# Fitting a helical minibinder to a bacterial thioredoxin-like protein

How can a small binder cover an oily patch bordered by charges? This site, on a bacterial thioredoxin-like fold domain-containing protein, mixes aromatic and aliphatic surface with several acidic side chains and an arginine. A partner has to bury the nonpolar part without stranding charged groups away from water.

Target: MTSNGSIHIEIIHQGDHCASCQYMADAVEEVIPKYNDSIRFTKVEYTKSKVHARRFYDLSVSLYGEEELKKRMRCAPIPSLFIDGELIFDVIPPRDELINAIDSAFKKCGISAL

Starting binder: MLKLLEKFAKAKSKKEYRKLIKEFKKKYGNDKEGLDFLFALASSEKKYDEPKFKRQVDWIIRIFMKRRRRKSQ

Co-folded model of the target and the binder:
Amino acid sequence: MTSNGSIHIEIIHQGDHCASCQYMADAVEEVIPKYNDSIRFTKVEYTKSKVHARRFYDLSVSLYGEEELKKRMRCAPIPSLFIDGELIFDVIPPRDELINAIDSAFKKCGISAL
Amino acid sequence: MLKLLEKFAKAKSKKEYRKLIKEFKKKYGNDKEGLDFLFALASSEKKYDEPKFKRQVDWIIRIFMKRRRRKSQ
């Protein structure tokens, strides 16, 4: 875990071929500087890394349960944005909604970085 | 290209956006950055109502322009 007052933003990411993934990631990159290194940002590129494939599985289980996932009926949306393990957006969010979600996550944790 | 992006920013309905998407695809659809822009717009258009999509278009244009600057430098 990073220093005081950090949150973890994760995007389920299919790589450079996924335009929506790239744009969602760029949206996050645009707003991160507002928060002075208080955001840990991970692109969960599940097709490129066993660690990220495991994380994609774990996040999908948290949403739908292991039975649904094992039957390949439901996985986490691609792309999707998680904050501290909770699904927040399944589409590229408007800028104001992204900022509001991040601010709410900081308030929930009692963090003064804002 | 800038003229066409200005038209996107001024459009007021999804019908106008769809016309502009077709025009943009004709002129820039063979360019990866242009095609990615169109896919990002289409995914948002499916999800959002008109007022929210209009705000989203402005946001996606901003991201597109930033990506183009990175490529040209």

Every structure and effect described here comes from a computed assessment of the interface, not from measurement. Each candidate is compared with the incumbent, the best design so far, and edits always refer to binder residues.

## Helix 3 and its surroundings

What does E33→V + F37→W + A40→Y do? All three sit in helix 3, where A40 rests against target Y23 and the other two only graze it.

Result: The candidate scores far below the incumbent and has no reliable predicted pose. Crowding near target Y23 is plausible, though no single edit can be blamed.

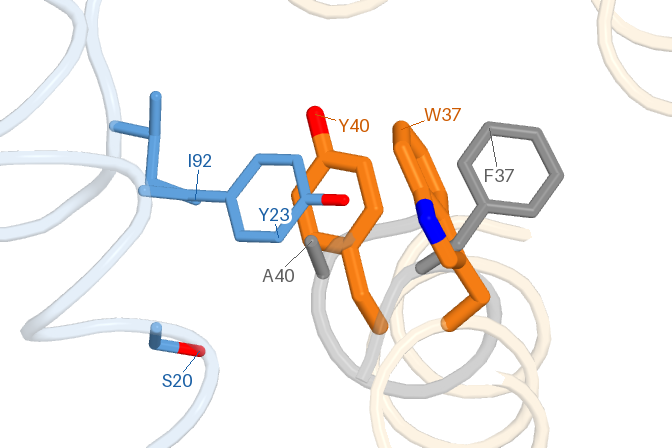
A40→Y and F37→W, overlaid on the earlier pose near target S20, Y23 and I92, with old side chains gray, new ones orange and target residues blue. Only one of the repeated predictions is pictured each time, with dashes for its possible hydrogen bonds; the description keeps to bonds found in a majority of the models.

How does F39→E + K47→E + R62→E fare? F39 in helix 3 brushes target A19 and S20. Loop residue K47 pairs with target D90 and touches V91. R62 in helix 4 pairs with target E30 but lies near the positive R95.

Result: The calculation favors it, and all three edits carry forward. E39 contacts target A19 and hydrogen-bonds to its backbone. E62 forms a salt bridge with target R95, although E62 and E47 now face like charges at target E30 and D90. The new polar pairings may outweigh those repulsions, but their separate effects are unknown.

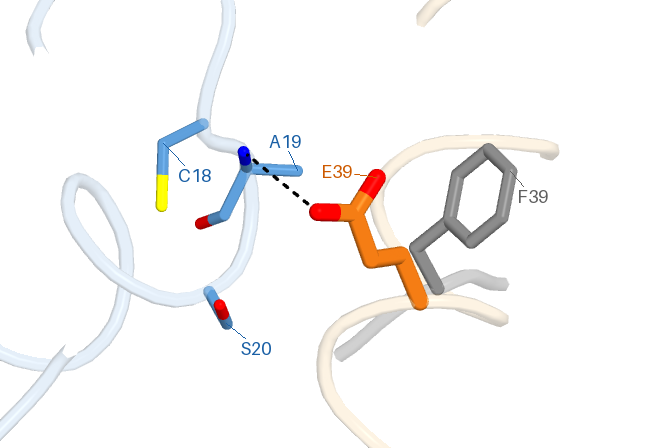
F39→E beside target C18, A19 and S20.

What about K26→R, at a helix 2 position with no lasting target contact?

Result: It scores level with the incumbent, which stays. Arginine keeps the charge and likewise makes no stable contact.

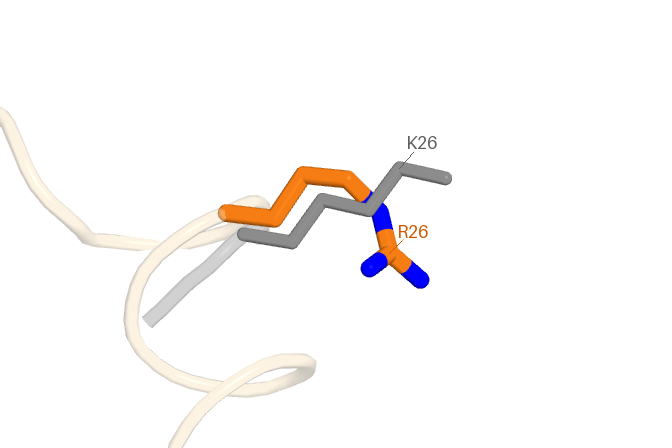
K26→R, with no target residue close enough to draw.

What happens with E47→D, which shortens the loop carboxylate lying near target D90?

Result: The calculation has no preference, so E47 remains. D47 no longer sits near target D90, which suggests that this repulsion costs little.

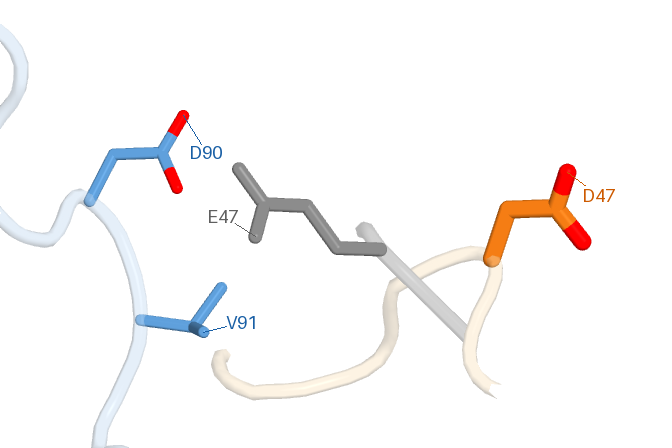
E47→D near target D90 and V91.

How does A40→L affect the spot where alanine meets target Y23?

Result: It is strongly disfavored. Leucine reaches target S20, Y23 and I92, but binder E39 loses target A19 and binder K46 loses target V91. The larger side chain probably displaces helix 3, so extra contacts at one position need not mean a better fit.

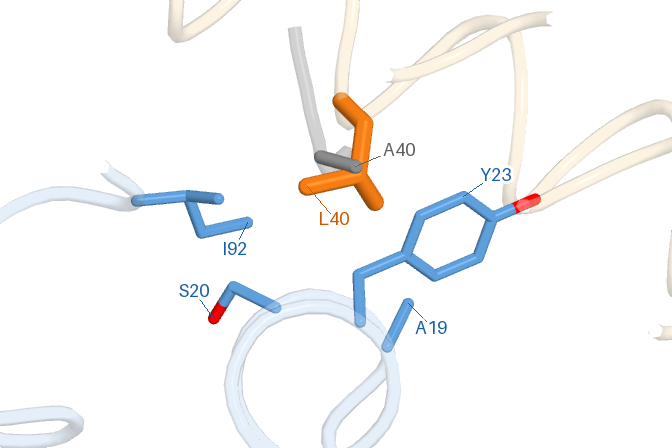
A40→L among target A19, S20, Y23 and I92.

## Helix 4 and the neighboring helix

What follows from K46→M + W59→V + I63→H? Loop residue K46 leans on target V91. In helix 4, W59 spans target A27, E30, V31, P93, P94, R95 and L98, while I63 covers target Y23, D26 and A27.

Result: This candidate falls far below the incumbent. V59 reaches only target I92, P93 and P94, M46 hardly meets target V91, and H63 keeps the same neighbors. Binder K52 also loses its salt bridge to target E97. Losing the broad tryptophan ring is a likely cause, though it is not tested alone.

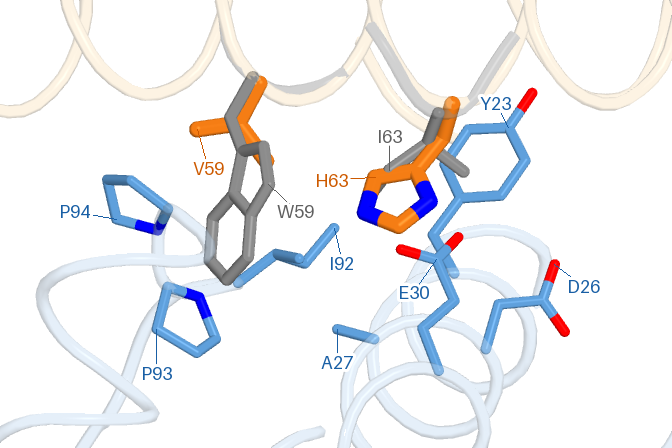
W59→V and I63→H, with the old binder overlaid on the new pose, near target Y23, A27, E30 and P94.

What does L41→I do at a helix 3 position that makes no regular target contact?

Result: It scores above the incumbent and replaces it. I41 also stays off the target, while binder R67 gains contact with target Q22. Altered packing within the binder could be responsible, but the contacts do not settle it.

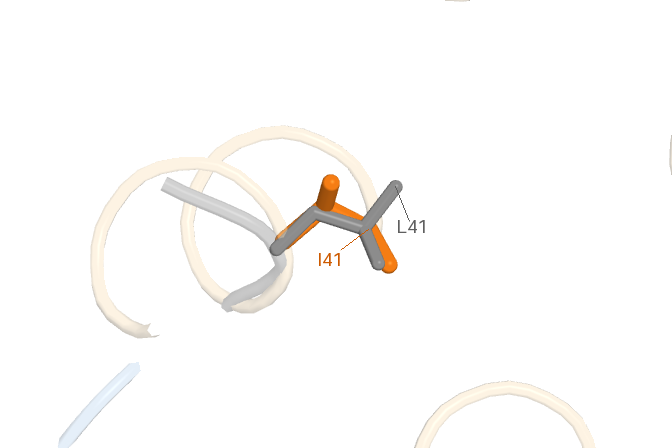
L41→I, with no target residue within drawing range.

How does I63→S + R67→L + R70→I fare in helix 4? I63 lies on target Y23, D26 and A27. Both arginines pair with target D26, and R67 also touches target Y23 and hydrogen-bonds to Q22.

Result: The calculation heavily disfavors it and finds no dependable pose. The edits remove nonpolar cover and both positive partners of target D26, and either loss could matter.

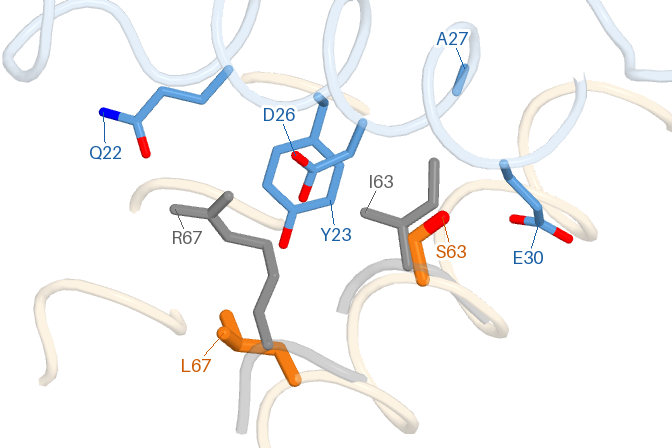
I63→S and R67→L, overlaid on the earlier pose near target Q22, Y23, D26 and A27.

What about Q56→E + W59→L + E62→K, also in helix 4? Q56 hydrogen-bonds to the target I92 backbone and touches P94. W59 lies between the target's helix and proline loop, hydrogen-bonding to E30, and E62 pairs with target R95.

Result: It scores far lower, with its placement uncertain. Leucine, like valine, probably cannot fill the tryptophan's space. Glutamate also lacks glutamine's hydrogen-bond donor, and lysine could repel target R95, so the cause may be shared.

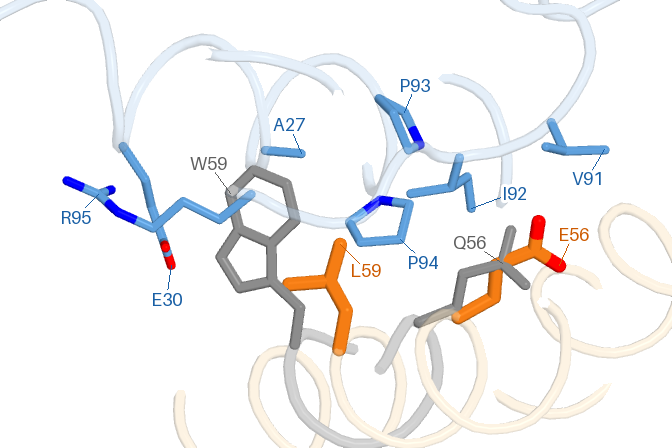
W59→L and Q56→E near target A27, E30, I92, P94 and R95.

What comes of A40→S + R55→P + F64→I? A40 and F64 contact target Y23 from helices 3 and 4. R55, in helix 4, rests on target P94 and pairs with D96 and E97.

Result: The candidate is sharply disfavored, and no convincing complex emerges. Proline removes the charge and may distort the helix, while the other edits could disturb the fit around target Y23.

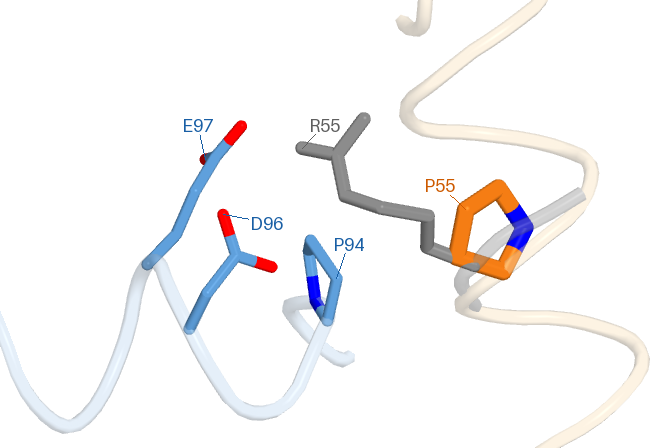
R55→P, overlaid on the earlier pose beside target P94, D96 and E97.

How does F37→E + I60→D + I63→E compare? F37 skims target Y23, I60 in helix 4 contacts target Y23 and I92, and I63 meets target Y23, D26 and A27.

Result: It lands far below the incumbent, without a trustworthy pose. Burying carboxylates against nonpolar surface, close to the acidic target D26, is probably costly.

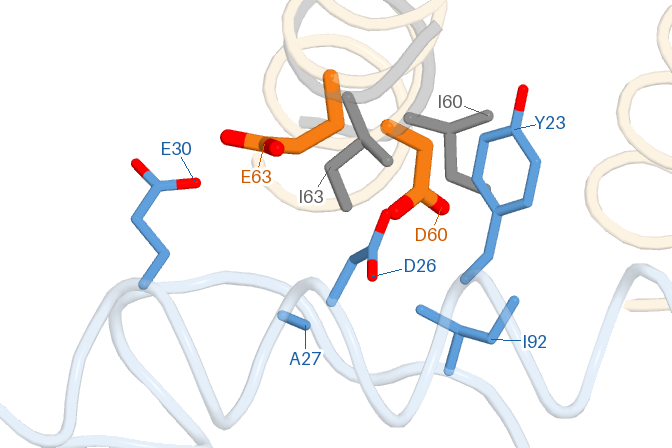
I63→E and I60→D, overlaid on the earlier pose near target Y23, D26, A27 and I92.

## The rim of the interface

What does E50→T do early in helix 4, where the glutamate has no persistent target partner?

Result: It scores below the incumbent and is dropped. T50 has no partner either, and binder R67 loses its packing against target Q22. The contacts offer no clear explanation.

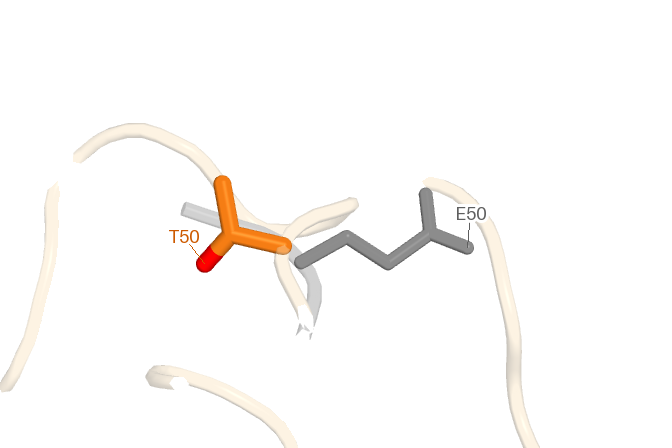
E50→T, with no target residue near enough to show.

What about K52→R, where the helix 4 lysine touches target P94 and pairs with E97?

Result: The two designs score about the same, and the incumbent stands. Arginine preserves both interactions, so either positive side chain seems to serve.

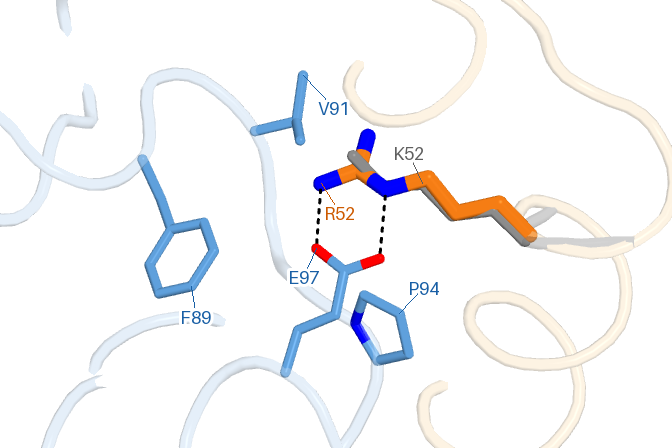
K52→R near target F89, V91, P94 and E97.

How does L35→M + K52→R + K71→S fare? K52 meets target P94 and E97, while L35 in helix 3 and K71 in helix 4 have no steady partners on the target.

Result: It is favored and becomes the incumbent. R52 keeps the lysine's contacts, and M35 and S71 add none. Since K52→R alone is neutral, the gain probably involves the other edits, through an effect the contacts do not reveal.

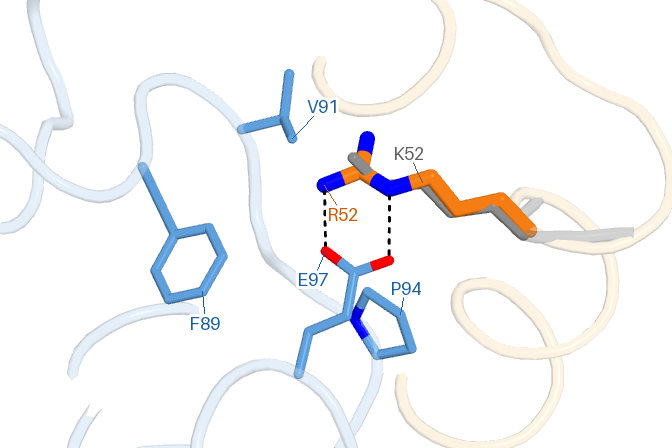
K52→R in the combined candidate, near target F89, V91, P94 and E97.

What happens with E39→Y, where the glutamate touches target A19 and hydrogen-bonds to its backbone?

Result: The score hardly moves, and E39 stays. Tyrosine keeps the packing without the hydrogen bond, which therefore seems dispensable.

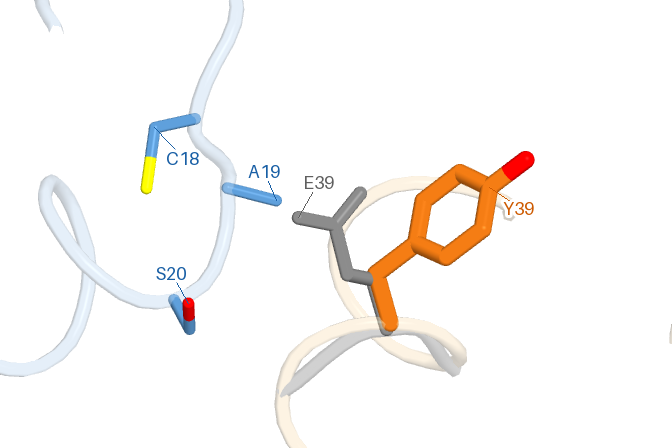
E39→Y beside target C18, A19 and S20.

What does S43→N do in helix 3, where serine only skirts target S20, V91 and I92?

Result: It roughly ties with the incumbent and is not kept. Asparagine packs against all three and hydrogen-bonds to the target I92 backbone, but binder K46 loses target V91. These changes may cancel.

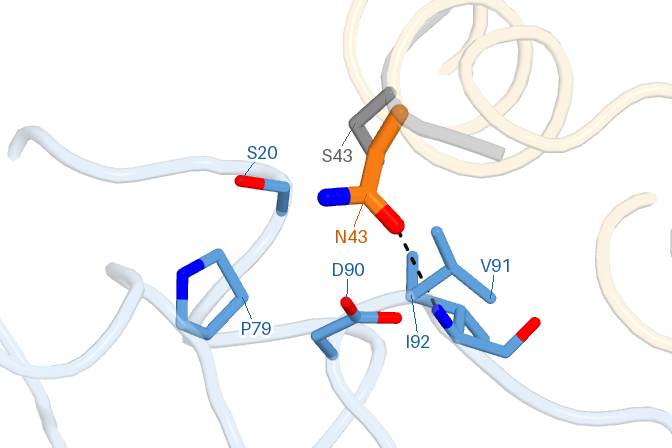
S43→N near target S20, V91 and I92.

## The whole interface

The best design carries L35→M + F39→E + L41→I + K47→E + K52→R + R62→E + K71→S. It scores far above the starting binder, and its interface is predicted with confidence.

Final binder: MLKLLEKFAKAKSKKEYRKLIKEFKKKYGNDKEGMDFLEAIASSEKEYDEPRFKRQVDWIIEIFMKRRRRSSQ

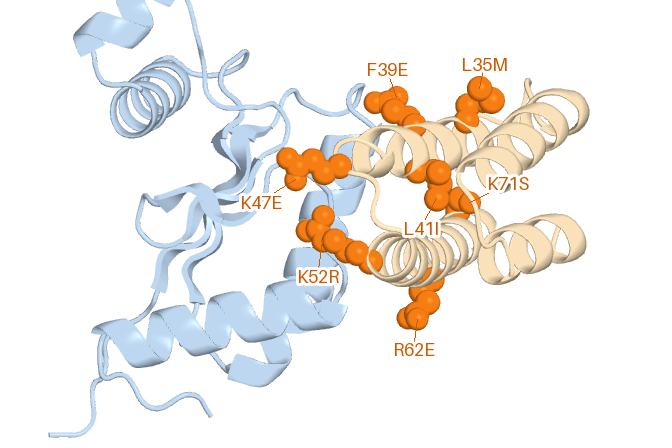
The final complex, with the target pale blue, the binder pale orange and the changed side chains as orange spheres.

What does this target want from a binder? The predictions favor a nonpolar center, with the broad ring of binder W59 between target A27 and the P93–P94 loop, and binder I60, I63 and F64 around target Y23. Binder position 40 appears to need something as small as alanine, and binder Q56 supplies a hydrogen bond to the target I92 backbone.

Around that center, the favored design places positive side chains against the target's acids: K46 at D90, R52 and R55 at E97, R55 also at D96, K66 at E30, and R67 and R70 at D26. Binder E62 complements target R95. Binder positions 39, 43, 47 and 52 tolerate some variation, and residues off the interface can still shift the prediction.

The calculations argue against enlarging binder position 40. With less certainty, because these edits come in groups, they also argue against shrinking W59, putting acids in the nonpolar center, removing the arginines facing target D26, or placing proline in helix 4.